Researcher: The binder covers a largely helical, leucine-rich surface, fringed with arginines, on an Fe-S oxidoreductase from Actinomycetes.

The target's sequence: MRPLLALVLRANRATSALVGLLAARVARWDGATCTDVDGLRVCAGARGRSFARGGTCYGDTYVTGSSPAAVSPERLRHERVHQEQWRRFGLLFPLLYALAGADPLRNRFETAAGLEDGGYRRAGR

The starting design, a 66-residue minibinder with three helices: DEEEEFARDFLALRNAVADALRAGVKEDAALRRLARRMRRFLSKHLGDDDDDEDYDFDAFKSAFNN

Here is the predicted structure of the unmutated complex.
């Protein structure tokens, strides 16, 4: 049994849930409608003040606009990995993400979530 | 074991970030020291292959200050 790890992960999951609830409230104020999709709260239809890069995962909540591609099964698979990263690292996740690299194509957290699923294209030749 | 070591290092790092926030740290040199400690954590536990990889200090600073 790993009691310290269990405590850390429980705390980070609770933090991710709280961040997610706050993000959902803001997203609804920004025009979104929120539904649960396989354990991820998907808030679609936001006007663009509460997300970046076509959609942003805040803890347990993914906020996006009206694009059908932003809620595709592929994109949601990508964002569920970000949800798990939030659950592992809690509030340190945004800081660790920033420090993992400026180029999302080289950022360890983005490559772990799947670059193609996230809408990043491999460079053409 | 390695997973309990992760948890200890994580808590130490979280506490360092919390202390910096309570102290109102804004000096770039202090924030760069914190960033280096956090990057060592990344390298140790996530197996960072490129320790010279550029990061965006301004993005880190912005995330730290909200």
């Amino acid at each position: 049994m790993r009691p310290l790890l269990a405590l850390v992960l429980r705390a980070n999951r609770a933090t991710s849930a709280l961040v997610g609830l706050l993000a959902a409230r803001v997203a609804r104020w920004d025009g979104a409608t929120c539904t649960d999709v396989d354990g991820l709260r998907v808030c679609a239809g936001a006007r663009g003040r509460s997300f970046a890069r076509g959609g942003t995962c805040y803890g347990d909540t993914y906020v996006t606009g009206s694009s059908p591609a932003a809620v595709s099964p592929e994109r949601l698979r990508h964002e569920r990995v970000h949800q798990e990263q939030w659950r592992r690292f809690g509030l340190l996740f945004p800081l660790l993400y920033a420090l993992a690299g400026a180029d999302p194509l080289r950022n360890r957290f983005e490559t772990a979530a799947g670059l193609e699923d996230g809408g990043y294209r491999r460079a053409g030749r | 074991d390695e997973e309990e070591e992760f948890a200890r290092d994580f808590l130490a790092l979280r506490n360092a970030v919390a202390d910096a926030l309570r102290a109102g740290v804004k000096e770039d040199a202090a924030l760069r020291r914190l960033a280096r400690r956090m990057r060592r954590f990344l390298s140790k536990h996530l197996g960072d292959d490129d320790d010279d990889e550029d990061y965006d200090f301004d993005a880190f600073k912005s995330a730290f200050n909200n």

Modeller: The structures are computed, so every effect on binding is a prediction rather than a measurement.

Researcher: Take F to Q at position 10 and L to M at position 42. In the binder's first helix, F10 touches target V8, N12, F89 and L92; in its second, L42 touches target L96, L99, A100 and F109. Does the pair cost any binding?

Modeller: No, it gains predicted binding and becomes the working design. Q10 still meets target F89 and L92, and hydrogen-bonds to N12 and the R88 backbone. M42 keeps the leucine's partners. An amide may suit the polar groups beside this hydrophobic patch, but either substitution could be responsible.

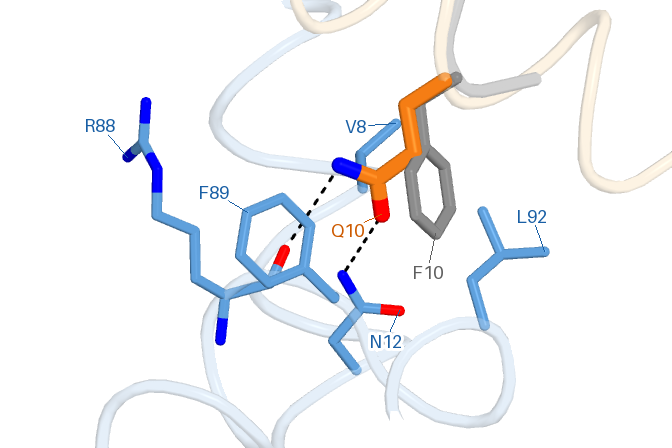
F to Q at position 10, with the old side chain gray, the new one orange, and target V8, N12, R88, F89 and L92 blue. In every panel, a dashed line is a polar contact in that particular model; the text follows the consensus of the predictions, so the two can differ.

Researcher: Binder Q10 makes those hydrogen bonds, while R39 touches target L99 and bonds to its backbone. Will Q to F at position 10, with R to K at position 39, engage the target more strongly?

Modeller: No, about as strongly in the prediction, so the working design stays. F10 regains target V8, and K39 still touches target L99, but both positions lose their hydrogen bonds. Extra hydrophobic contact may compensate.

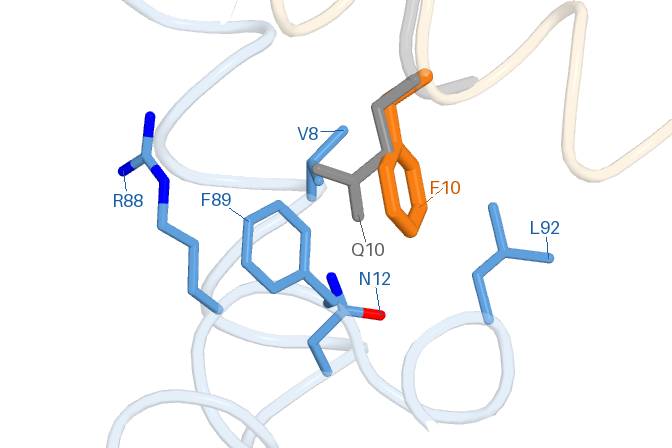
Q to F at position 10, with target V8, N12, R88, F89 and L92.

Researcher: Binder L46 lies against target F89, R108 and F109, and both it and G47 hydrogen-bond to R108 through their backbones. Does L to D at position 46, with G to R at position 47, improve recognition?

Modeller: No, predicted recognition is essentially unaffected, and neither is kept. D46 forms a salt bridge with target R108, while R47 finds no lasting partner. The charge pair may offset the lost contacts.

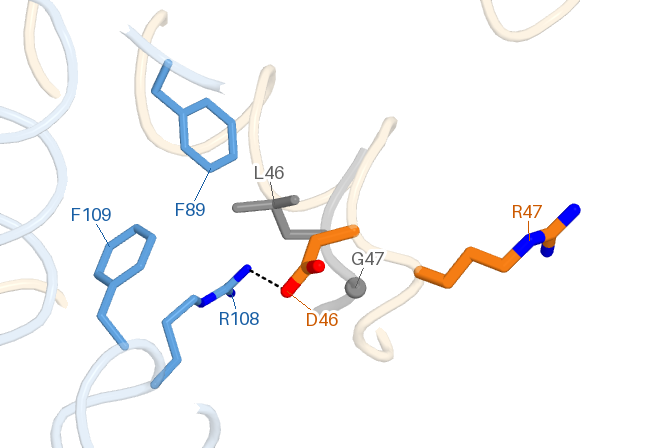
L to D at position 46 and G to R at position 47, with target F89, R108 and F109.

Researcher: In the binder's third helix, A63 only grazes target P94 and L95. Does A to V at position 63 bind more tightly or more loosely than the working design?

Modeller: More tightly, as modelled, so it is carried forward. V63 rests against both residues. Its two extra methyl groups probably fill space that alanine leaves open.

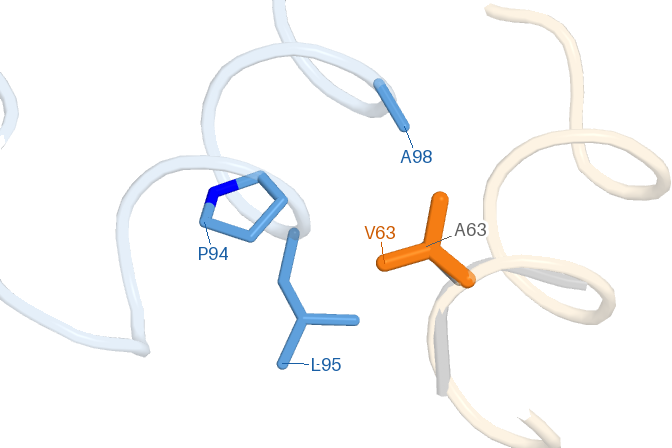
A to V at position 63, with target P94, L95 and A98.

Researcher: Binder A7 sits against target L4, L5 and V8, and binder Y55 against target L99. True or false: A to I at position 7, with Y to R at position 55, would outperform the working design.

Modeller: False, it is predicted to underperform by a wide margin. I7 trades target L4 for L9, R55 has no stable contact, and binder D1 and E3 lose contacts with target R2. Isoleucine may wedge the first helix away, though losing the tyrosine could also matter.

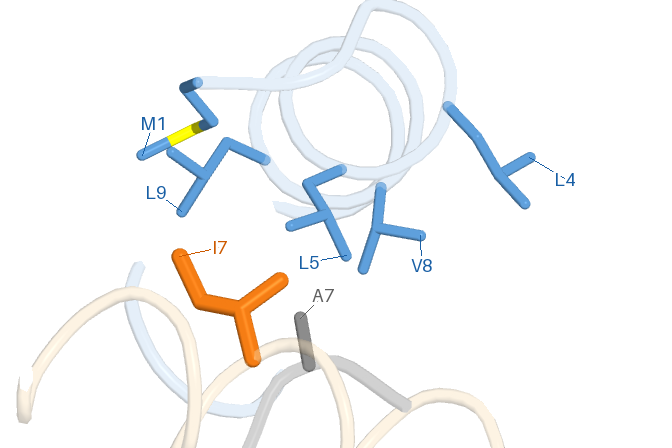
A to I at position 7, with target M1, L4, L5, V8 and L9.

Researcher: Binder A7 therefore remains against target L4, L5 and V8, while F60 in the third helix covers target L95 and L99. Does A to F at position 7, with F to I at position 60, cost any binding?

Modeller: Yes, a great deal of predicted binding is lost, and both are dropped. I60 keeps the same partners, but F7 shifts from target L4 to L9. Binder D1 loses its salt bridge to target R2, and binder E4 its hydrogen bond to the target's L4 backbone. Crowding at position 7 again seems likely, though it is not isolated.

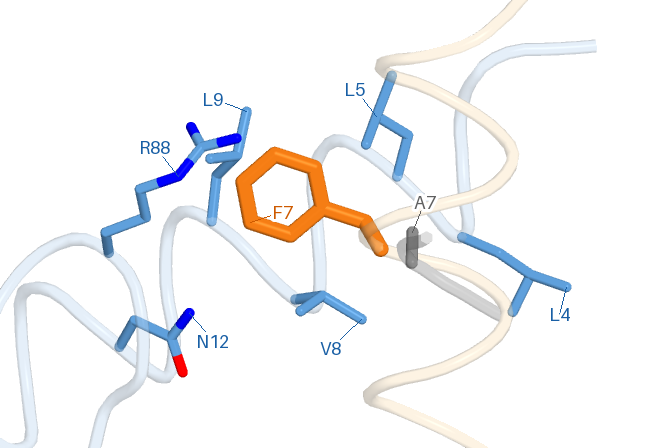
A to F at position 7, with target L4, L5, V8, L9, N12 and R88.

Researcher: Binder loop residues E27 and E53 have no regular target partners. Will E to D at position 27, with E to Q at position 53, engage the target more strongly?

Modeller: Yes, more strongly by prediction, and both join the working design. D27 stays out of contact, while Q53 meets target G101 and R106 and hydrogen-bonds to the R106 backbone. Unlike glutamate, a neutral amide can donate hydrogen bonds, and it may settle more easily in this acidic loop. That suggests a role for Q53 without excluding D27.

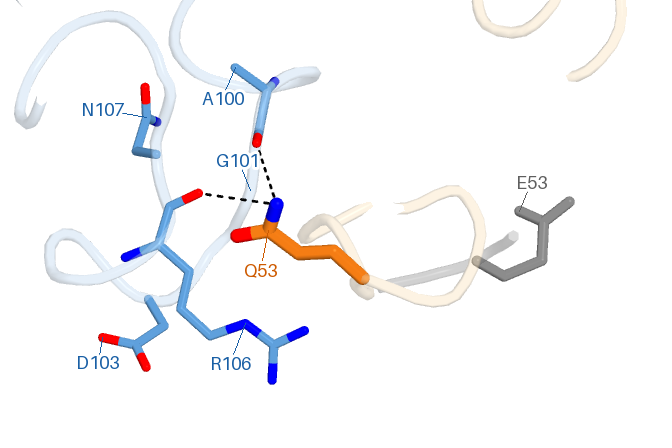
E to Q at position 53, with the old binder laid onto the new pose, beside target A100, G101, D103, R106 and N107.

Researcher: In that same binder loop, D48 just brushes target R108. Does D to V at position 48 improve recognition?

Modeller: No, computed recognition is about the same, so D48 stays. V48 leans on target R108, but binder L46 and D49 stop packing against it. One contact apparently replaces others.

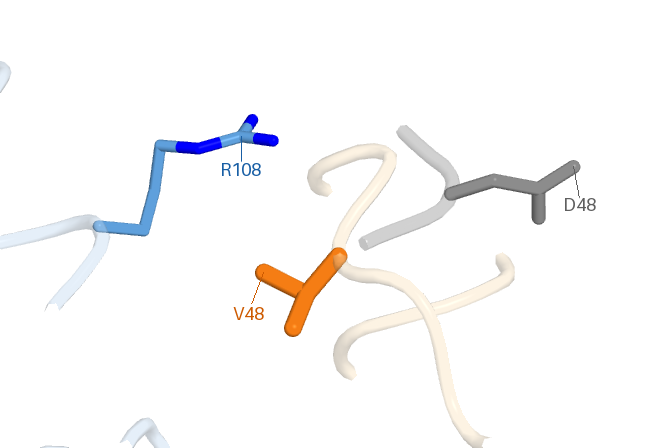
D to V at position 48, with target R108.

Researcher: Binder L13 scarcely reaches target L92, much as D48 scarcely reaches target R108. Does L to I at position 13, with D to V at position 48, bind more tightly or more loosely?

Modeller: Neither; it is expected to bind about as well and is not adopted. I13 settles against target L92 and V48 against target R108, but binder L46, D49 and Q53 each give up some contact. The gains and losses may cancel.

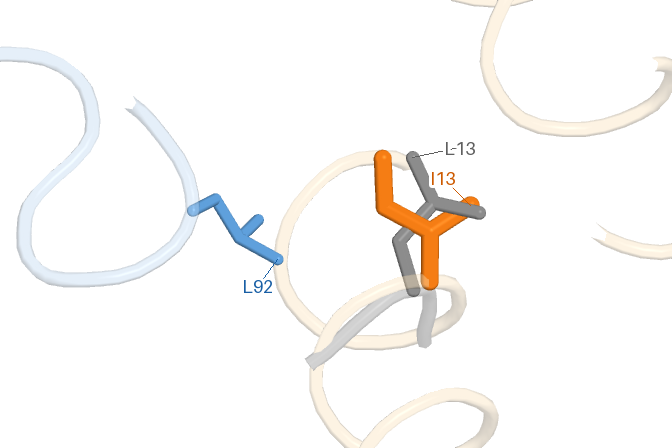
L to I at position 13, with target L92.

Researcher: Binder D1 forms a salt bridge with target R2, and binder F6 spans target L5, R88 and F89. True or false: D to E at position 1, with F to T at position 6, would outperform the working design.

Modeller: False, it is predicted to underperform and is set aside. E1 hardly reaches target R2, and T6 has no consistent contact. Threonine is probably too short to replace the ring, though the missing salt bridge may contribute.

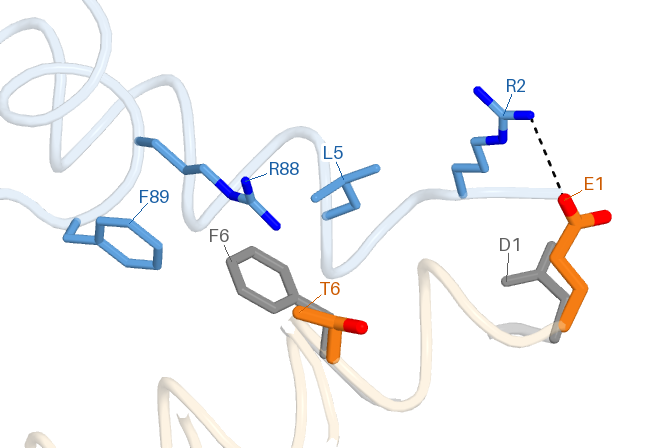
F to T at position 6 and D to E at position 1, with target R2, L5, R88 and F89.

Researcher: In the binder's second helix, M38 touches target L95, L96 and L99. Does M to L at position 38 cost anything?

Modeller: No cost; predicted binding holds, though M38 is retained. L38 keeps target L96 and L99 but loses L95. Either hydrophobic side chain seems adequate here.

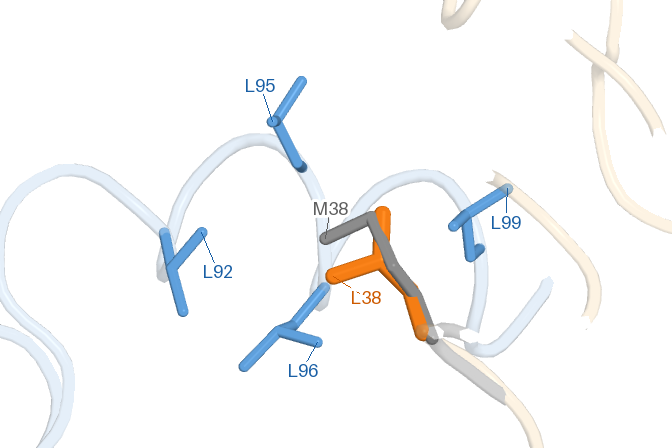
M to L at position 38, with target L92, L95, L96 and L99.

Researcher: Binder F6 touches target L5, R88 and F89, and binder Q53 holds target G101 and R106. Will F to Y at position 6, with Q to E at position 53, strengthen engagement?

Modeller: No, modelled engagement is much weaker, so neither is kept. Y6 preserves the ring's contacts and adds hydrogen bonds to target R88, while E53 loses its hold. Restoring a charge to the acidic loop may be costly, but so may accommodating the hydroxyl, since binder Q10 also loses target F89.

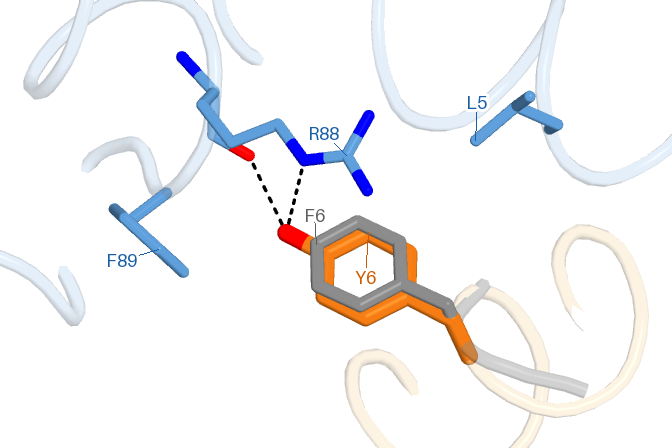
F to Y at position 6, with target L5, R88 and F89.

Researcher: Binder L13 skims target L92, and D28 in the second helix has no lasting target contact. Does L to I at position 13, with D to E at position 28, improve recognition?

Modeller: No, predicted recognition is unaffected, and the working design stands. I13 again sits against target L92, while E28 remains unengaged. That added contact seems to offer little.

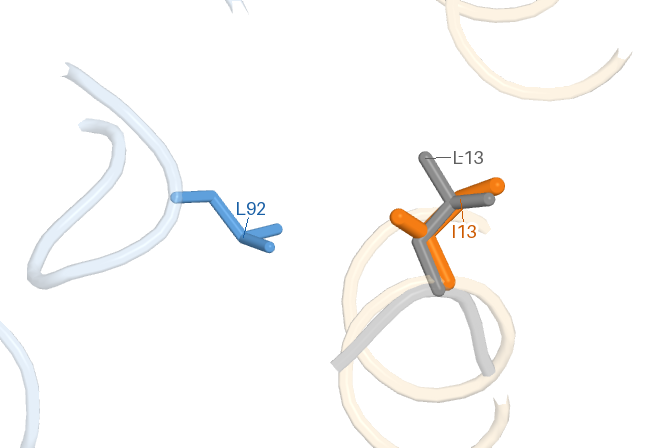
L to I at position 13, beside target L92.

Researcher: Binder Q10 hydrogen-bonds to target N12 and R88, and binder M42 touches target L96, L99, A100 and F109. Does Q to F at position 10, with M to L at position 42, bind more tightly or more loosely?

Modeller: Neither; predicted binding is similar, so Q10 and M42 stay. F10 exchanges the hydrogen bonds for target V8, L42 misses target L99, and binder V17 regains target L92. This undoes the earlier favorable pair without a clear penalty. Its benefit may depend on the rest of the binder, but the contacts do not explain how.

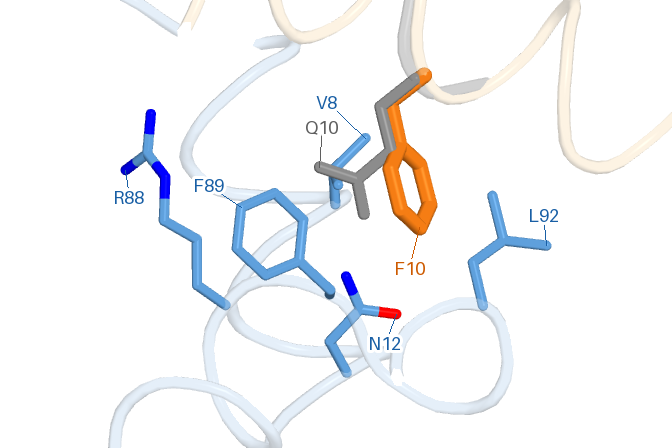
Q to F at position 10, beside target V8, N12, R88, F89 and L92.

Researcher: Binder A7 nestles against target L4, L5 and V8, a turn away from binder Q10 and its bonds to target N12 and R88. True or false: A to E at position 7, with Q to V at position 10, would outperform the working design.

Modeller: False, it falls far short in the prediction and is discarded. E7 keeps alanine's partners and bonds to the target's L5 backbone, but V10 touches only target V8, and binder D1, E3 and E4 lose contacts. A larger, charged group among hydrophobic residues may be costly, as may losing glutamine's reach.

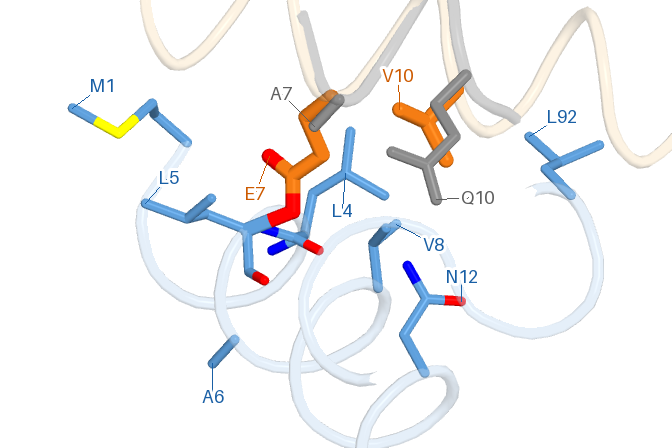
A to E at position 7 and Q to V at position 10, with target M1, L4, L5, A6, V8, N12 and L92.

Researcher: Binder F6 bridges target L5, R88 and F89, while binder L11 only grazes target L4. Does F to L at position 6, with L to F at position 11, cost any binding?

Modeller: Yes, predicted binding drops, and neither is kept. F11 gains contact with target L4 and V8, but L6 merely brushes target R88, and binder E3 and E4 lose contacts. Leucine may not fill the ring's place, or the larger F11 may displace the helix.

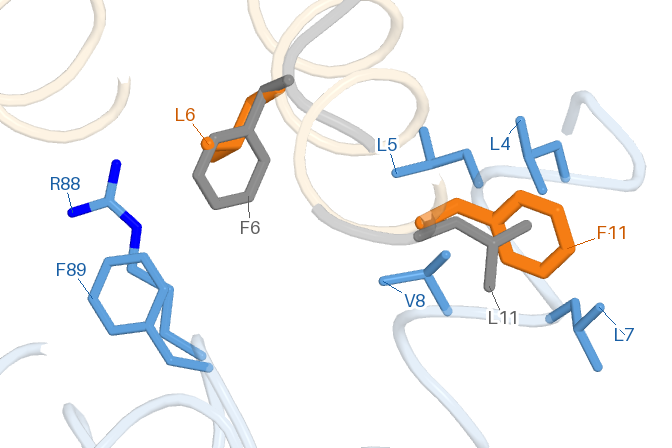
F to L at position 6 and L to F at position 11, with target L4, L5, L7, V8, R88 and F89.

Researcher: Which design is best overall?

Modeller: The working design, carrying Q10, D27, M42, Q53 and V63, is predicted to bind far better than the starting one.

Its sequence: DEEEEFARDQLALRNAVADALRAGVKDDAALRRLARRMRRFMSKHLGDDDDDQDYDFDAFKSVFNN

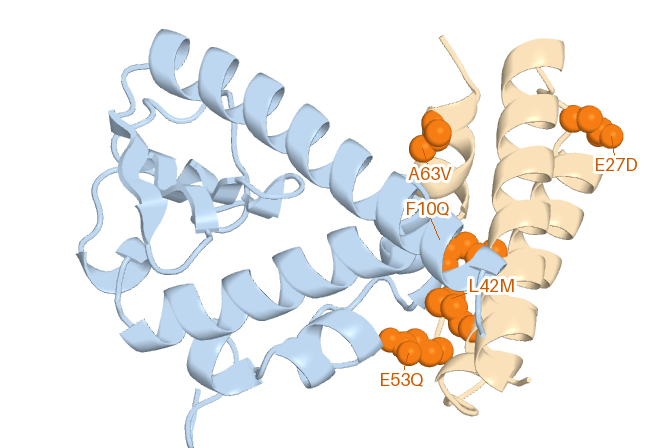
The whole final complex, with the target pale blue, the binder pale orange, and side chains that differ from the start as orange spheres.

Researcher: What does this target want from a binder?

Modeller: The predictions favor a hydrophobic center with polar edges. Binder M38, F41, M42, L46, Y55 and F60 cover the patch around target F89, L95, L96, L99 and F109, with leucine tolerated at positions 38 and 42. Valine at position 63 extends that cover and is the only gain traced to a single substitution.

In the binder's first helix, the predictions favor phenylalanine at position 6 and a small alanine at position 7, while position 10 accepts hydrogen-bonding glutamine or hydrophobic phenylalanine. At the edges, acidic binder residues D1, D49, D50 and D52 pair with target R2, R108 and R106, and a neutral amide at position 53 reaches the target's backbone.

They argue against adding bulk or charge at position 7, replacing F6, or restoring glutamate at position 53, although each warning rests on paired substitutions. Extra packing at positions 13 and 48 brings no predicted gain, so a new contact should be weighed against those it displaces.